# Nanobody substitutions against a PadR family regulator

The target is a PadR family transcriptional regulator from Mogibacterium: MKNDKLSGNTEMLVLNLLNEKDMYGYEIIATLRQRSENVFDLKTGTLYPLLHQLEKKKYLKAYEQEVGGKRRKYYSITALGRAFVKEKELQWKVYMKAVNQVIDGK

The starting nanobody, numbered sequentially along its chain: EVQLVESGGGLVQPGGSLRLSCAASDYISSFDEMGWYRQAPGKGREFVAAILRSGLTFYADSVKGRFTISRDNSKNTVYLQMNSLRAEDTAVYYCAAERIESDVGKYWGQGTQVTVSS

All structures and binding effects here are computed, not measured.

## The binder's loops and the helix around the target's R82

How would binding shift if the binder took on R53->S + D103->S, in CDR2 and CDR3, where neither residue holds a steady target contact? It would probably not shift. Neither serine reaches the target, which likely explains the indifference, although the binder's E98 gains a salt bridge to the target's K61. The starting design remains the best so far.

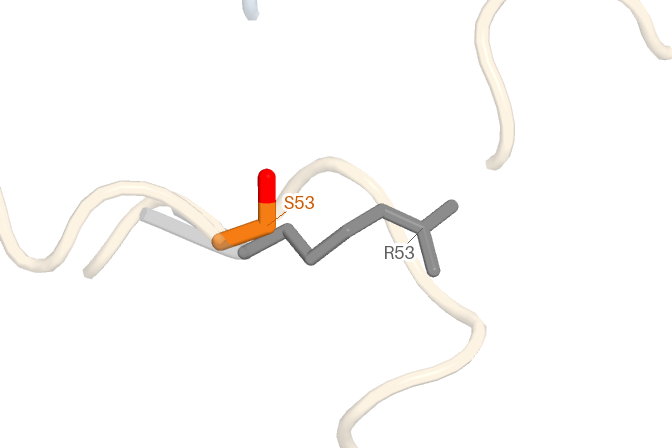
R53->S, with no target residue near enough to draw; in the close-ups, old side chains are gray, new ones orange and target residues blue. Throughout, dashed lines are the polar contacts of just the one model drawn; the text counts only contacts that most of the models share.

What is the net effect of F58->A + R99->Y, when the binder's F58 in CDR2 rests against the target's R82 and K86, and its R99 in CDR3 makes a backbone hydrogen bond to the target's K61? A large predicted loss, with no reliable placement on the target. Removing the ring or adding a bulky tyrosine could be responsible, and neither is kept.

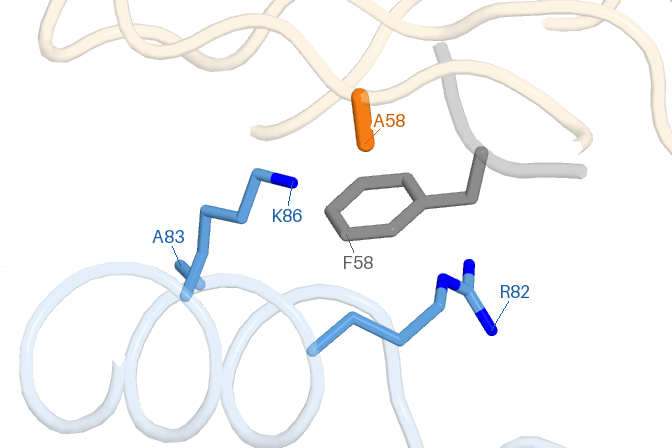
F58->A beside the target's R82, A83 and K86.

The binder's E33, in CDR1, lies against the target's R82 and forms a salt bridge with it. Does E33->L leave binding increased, decreased or unchanged? Sharply decreased, by prediction, and the complex becomes uncertain. Leucine cannot pair with arginine's charge, which probably accounts for the loss. E33 stays.

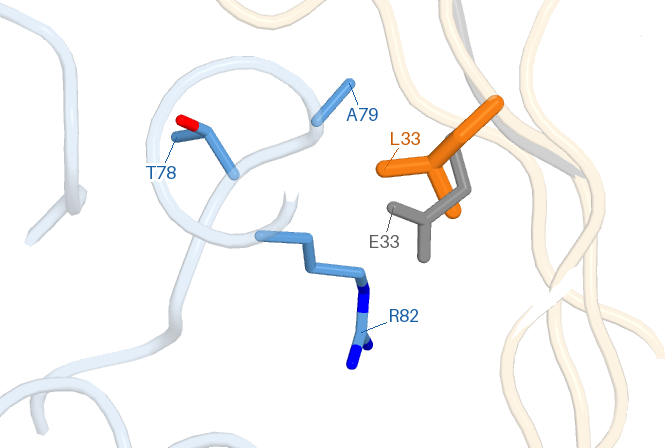
E33->L laid onto the earlier pose, near the target's T78, A79 and R82.

## CDR3, CDR2 and the surface around the target's K61

The binder's T57 grazes the target's K86, while its E98 lies against the target's T78 and hydrogen-bonds to the backbone of A79. How would binding respond to T57->A + E98->L? It would probably strengthen, and this becomes the best design so far.

A57 has no lasting contact, while L98 nestles against the target's K61 and T78. The binder's I100 now meets T78, and its K106 gains a salt bridge to the target's D22 and contact with Y63. In exchange, the binder loses E33's packing and Y37's hydrogen bond to R82, and F58's contact with K86. Leucine plausibly suits the nonpolar parts of lysine and threonine, but this step cannot separate the two substitutions.

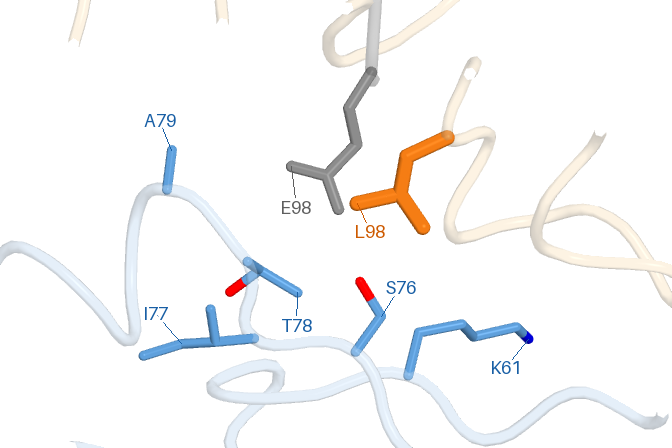
E98->L among the target's K61, S76, I77, T78 and A79.

What comes of L52->S + G105->P, given that the binder's L52 sits on the target's A79 and its G105 only brushes K61? A large predicted loss, with no convincing bound arrangement, so both are dropped. Serine may give up a hydrophobic contact, or proline may force CDR3 out of shape.

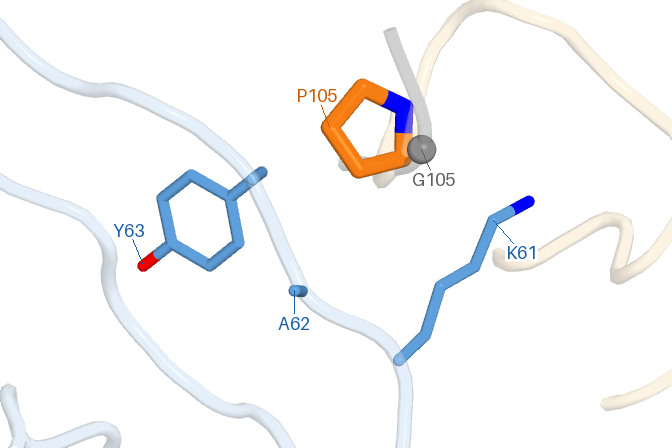
G105->P near the target's K61, A62 and Y63.

The binder's K106 forms a salt bridge with the target's D22, lies along Y63 and hydrogen-bonds to S76. Is binding higher, lower or the same with K106->F? It is predicted to be much lower, and the binder finds no dependable position. A ring might lie against tyrosine, but it cannot replace either polar interaction, so lysine is retained.

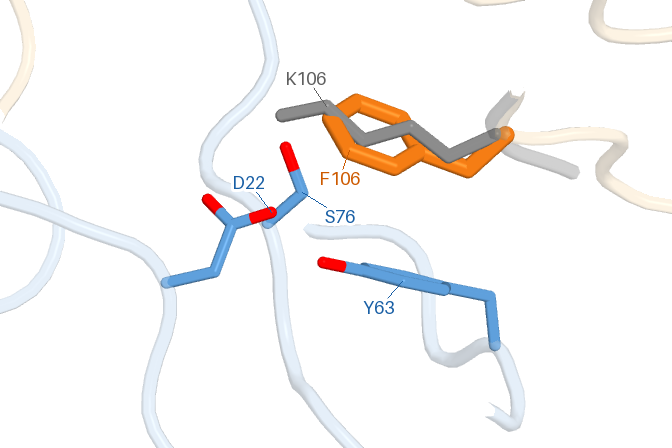
K106->F laid onto the earlier pose, by the target's D22, Y63 and S76.

The binder's I100 and S102 both make backbone hydrogen bonds to the target's K61, and I100 also touches T78. How would I100->E + S102->D shift binding? Its strength would probably stay about the same, though the binder moves.

E100 forms a salt bridge with the target's K58, and D102 keeps the backbone bond. The binder's E33 loses its bridge to R82 and meets A79, Y37 regains R82, and F47 lets go of the target's E20. These gains and losses seem to cancel, and the pair is not adopted.

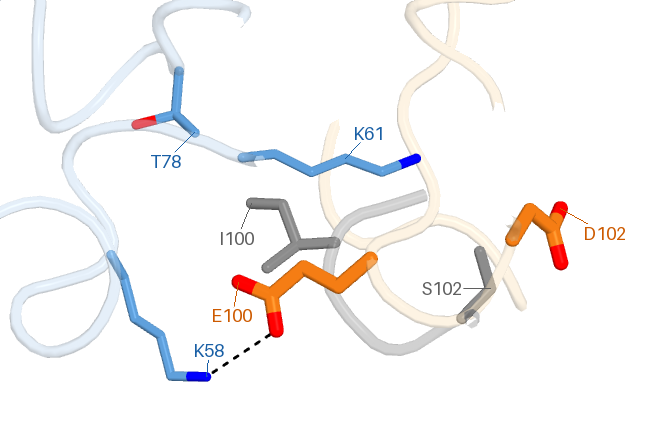
I100->E + S102->D near the target's K58, K61 and T78.

What is the net effect of R99->S, now that this binder arginine only skims the target's K61? A predicted gain, making this the best design so far. Serine touches K61 just as lightly, and the binder's F47 stops packing against the target's E20, so the contacts do not explain the improvement. Removing a positive charge near a lysine may help.

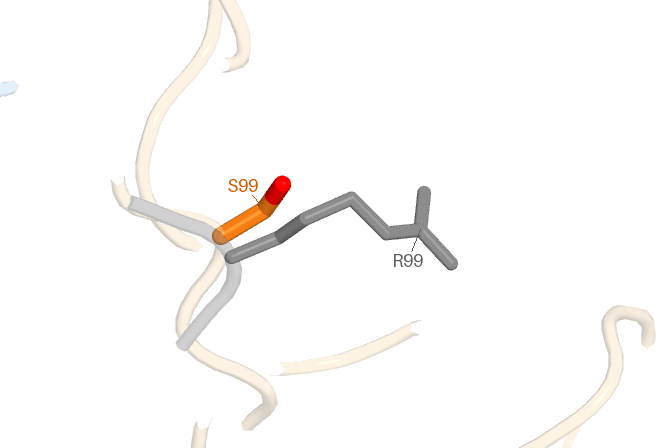
R99->S, with no target residue close enough to be shown.

The binder's L52 covers the target's A79, and its L98 meets K61 and T78. Would L52->V + L98->E raise binding, lower it or leave it alone? It is expected to lower it greatly, leaving no trustworthy model of the complex, and is discarded. The starting design had a defined pose with E98, which casts suspicion on the shorter valine, though neither substitution is isolated.

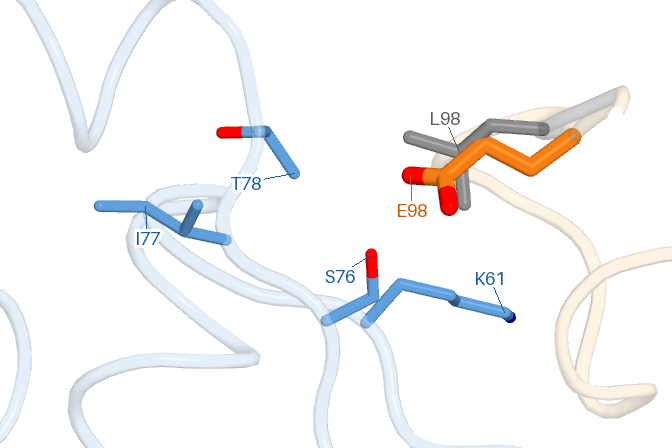
L98->E laid onto the earlier pose, among the target's K61, S76, I77 and T78.

## Around the target's charged side chains

How would binding change with F58->S + K106->D, where the binder's F58 leans on the target's R82 and its K106 engages D22, Y63 and S76? It would likely weaken greatly, with no settled pose. Serine offers arginine little surface, and aspartate would face a like charge at D22. Either could matter, and neither is kept.

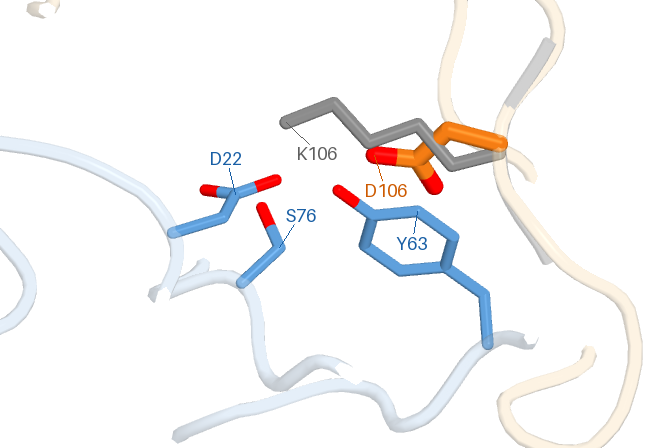
K106->D from the paired substitution, laid onto the earlier pose by the target's D22, Y63 and S76.

What does K106->D do alone, replacing the same binder lysine at the target's D22, Y63 and S76? It brings a large predicted loss, again without a credible pose, and is set aside. The charge reversal is enough by itself, probably because a short acid cannot take over lysine's bonds and repels D22.

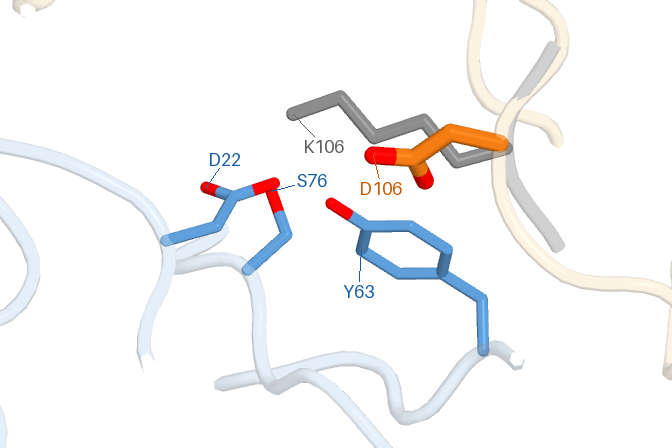
K106->D alone, laid onto the earlier pose by the target's D22, Y63 and S76.

The binder's L98 rests on the target's K61 and T78, and its S99 grazes K61. Does binding rise, fall or hold with L98->D + S99->R? It is predicted to fall, so the pair is not kept.

D98 forms a salt bridge with K61, and R99 bonds to it through the backbone. The binder's E33 and Y37 regain contacts with R82, and F47 meets the target's N19. However, the binder's I100 loses its hold on K61 and T78, and K106 leaves Y63. The new bridge apparently fails to repay the lost packing, though this also undoes the favorable R99->S.

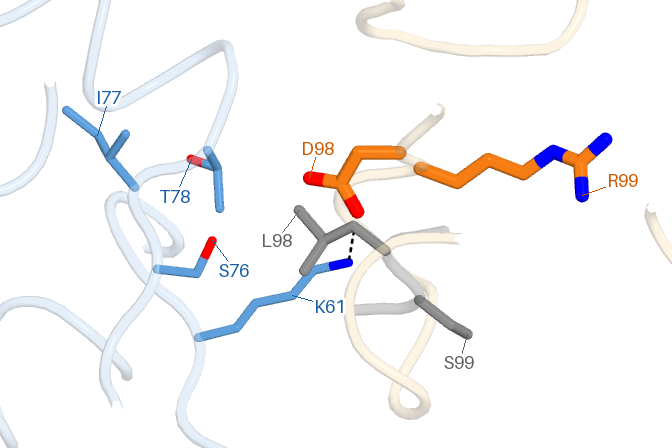
L98->D + S99->R near the target's K61, S76, I77 and T78.

How would binding respond to E101->F, which replaces the binder's salt bridge partner for the target's K58? It would likely weaken a great deal. F101 still lies against the lysine, and the binder's F58 picks up the target's A79, but packing seems a poor replacement for charge pairing here. E101 stays.

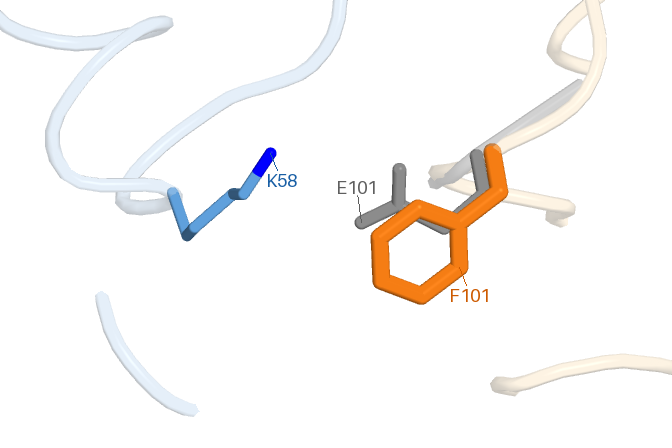
E101->F beside the target's K58.

## CDR3 and CDR2 between the target's K61 and R82

The binder's S99 lightly touches the target's K61, while its I100 lies against K58 and T78 and makes a backbone hydrogen bond to K61. What is the net effect of S99->I + I100->P? A large predicted loss, with the binding position unresolved, and both are dropped. Proline lacks an amide hydrogen and restricts the backbone, so it may disturb the pairing with K61. The branched I99 could also contribute.

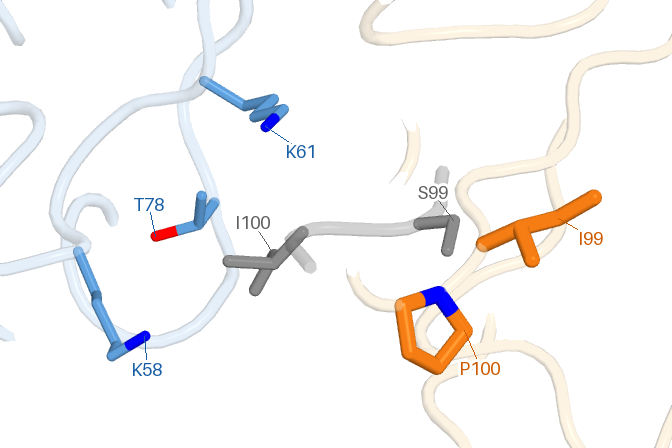
S99->I + I100->P laid onto the earlier pose, near the target's K58, K61 and T78.

Is binding increased, decreased or unchanged by S99->Q + K106->V, at the binder's faint contact with the target's K61 and its bonds to D22 and S76 beside Y63? Greatly decreased, in the prediction, with no firm placement. Valine lacks lysine's reach and charge, which fits the other losses at 106, although glutamine's share is unknown. Neither is carried forward.

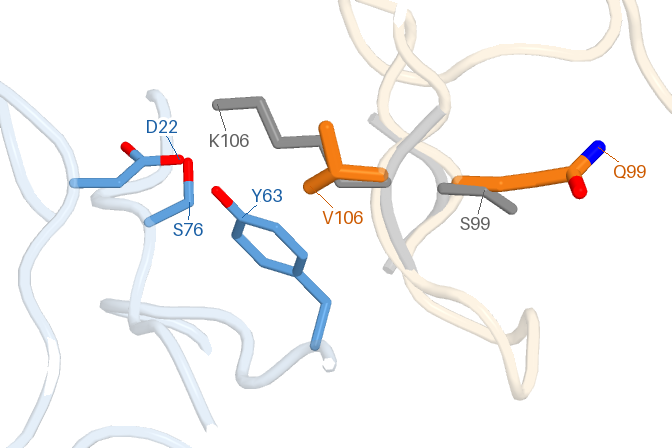
S99->Q + K106->V laid onto the earlier pose, by the target's D22, Y63 and S76.

How would binding shift with F58->E + S99->K, when the binder's F58 lies on the target's R82 and its S99 hardly meets K61? It would probably not shift, and the best design so far stands. E58 keeps the contact with R82 and adds a salt bridge, plausibly making up for the ring. K99 remains marginal, and its presence cautions against explaining the benefit of R99->S by charge alone.

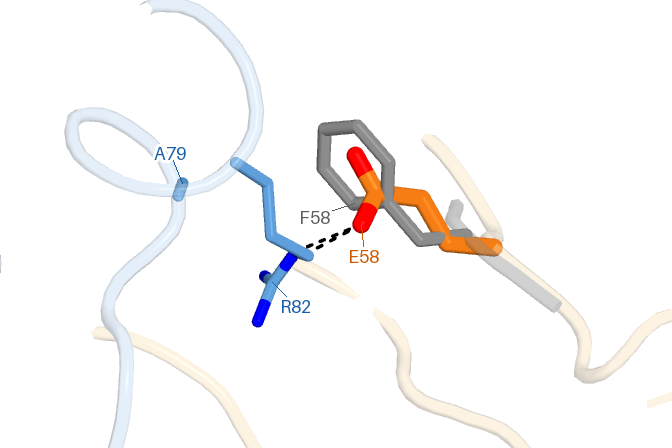
F58->E near the target's A79 and R82.

What results from L98->I + V104->L, where the binder's L98 fits against the target's K61 and T78 and its V104 brushes Y63? A large predicted loss, without a well-defined complex, so both are rejected. Although the changes are chemically mild, isoleucine's earlier branching or leucine's extra bulk may spoil a close fit.

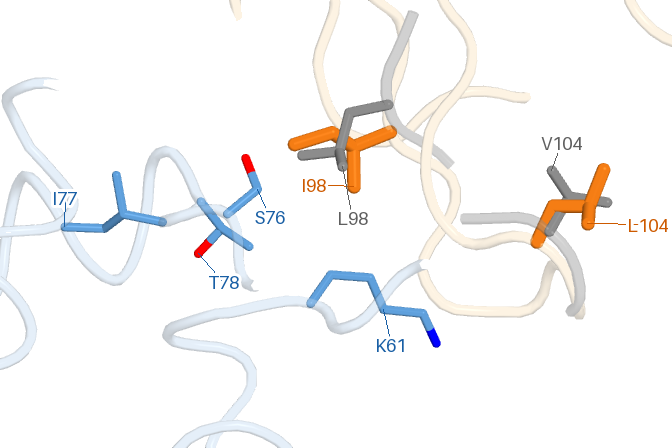
L98->I + V104->L near the target's K61, S76, I77 and T78.

The binder's F58 contacts the target's R82, and its I100 touches K58 and T78 while bonding to K61. Does F58->M + I100->L strengthen binding, weaken it or neither? It is predicted to weaken it, and is not kept. M58 reaches both A79 and R82. L100 keeps the backbone bond but rests on K61 instead of the target's K58 and T78. That lost packing may be the cost, though methionine cannot be cleared.

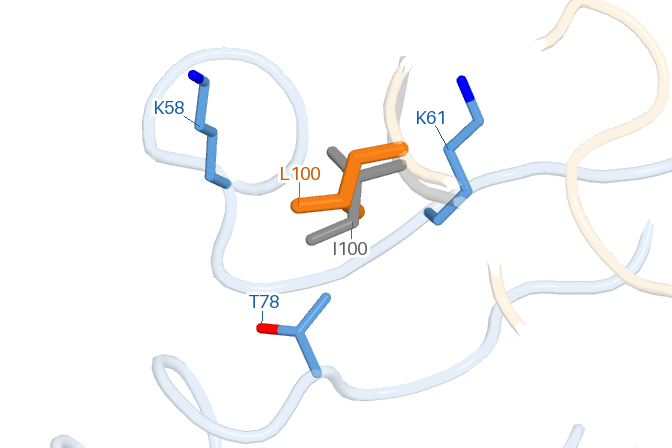
I100->L near the target's K58, K61 and T78.

How would binding change with I100->E alone, replacing the binder isoleucine that meets the target's K58 and T78 and bonds to K61? It would likely weaken greatly, with no reliable pose, so isoleucine stays. Lost nonpolar packing is a plausible cause. The same glutamate was tolerated alongside D102 and R99 in a shifted pose, so its effect seems to depend on its neighbors.

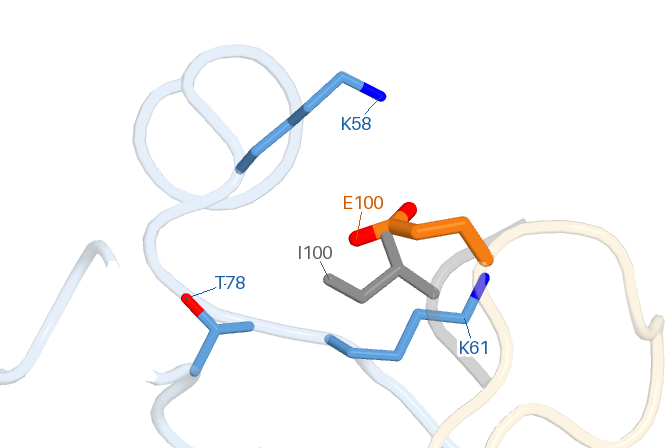
I100->E laid onto the earlier pose, near the target's K58, K61 and T78.

## The whole interface

The best design overall carries T57->A + E98->L + R99->S: EVQLVESGGGLVQPGGSLRLSCAASDYISSFDEMGWYRQAPGKGREFVAAILRSGLAFYADSVKGRFTISRDNSKNTVYLQMNSLRAEDTAVYYCAALSIESDVGKYWGQGTQVTVSS

It is predicted to bind far better than the starting design, and its modelled interface is moderately confident.

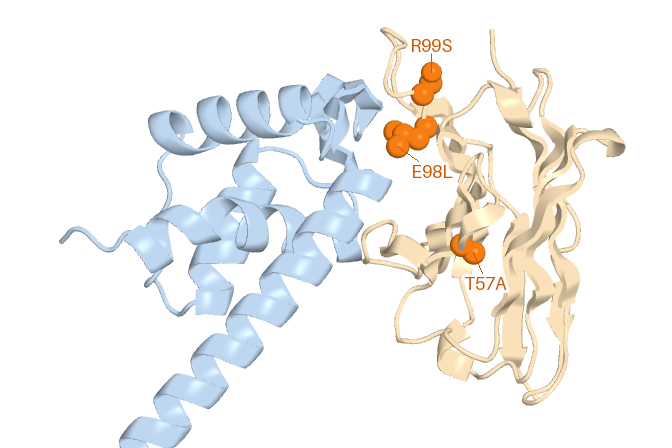
The final complex, with the target pale blue, the binder pale orange and side chains that differ from the start as orange spheres.

What does this target want from a binder? The predictions favor a nonpolar CDR3 center, with L98 against the target's K61 and T78 and I100 against its K58 and T78. Backbone hydrogen bonds from binder positions 100 and 102 hold K61, and a small serine at 99 is preferred to arginine.

Around that center they favor three charge pairs: the binder's E33 with the target's R82, E101 with K58, and K106 with D22, the lysine also reaching Y63 and S76. The binder's L52 covers the target's A79, and its F47 backbone bonds to E20. Binder position 58 appears to need enough side chain to engage R82, such as phenylalanine or perhaps glutamate.

The predictions argue against hydrophobic replacements for those three charged binder residues, an acid at 106, and glutamate introduced alone at 100. Smaller residues at 52, alanine or serine at 58, prolines in CDR3 and even mild swaps at 98 or 100 also look risky, though these were tried only in pairs.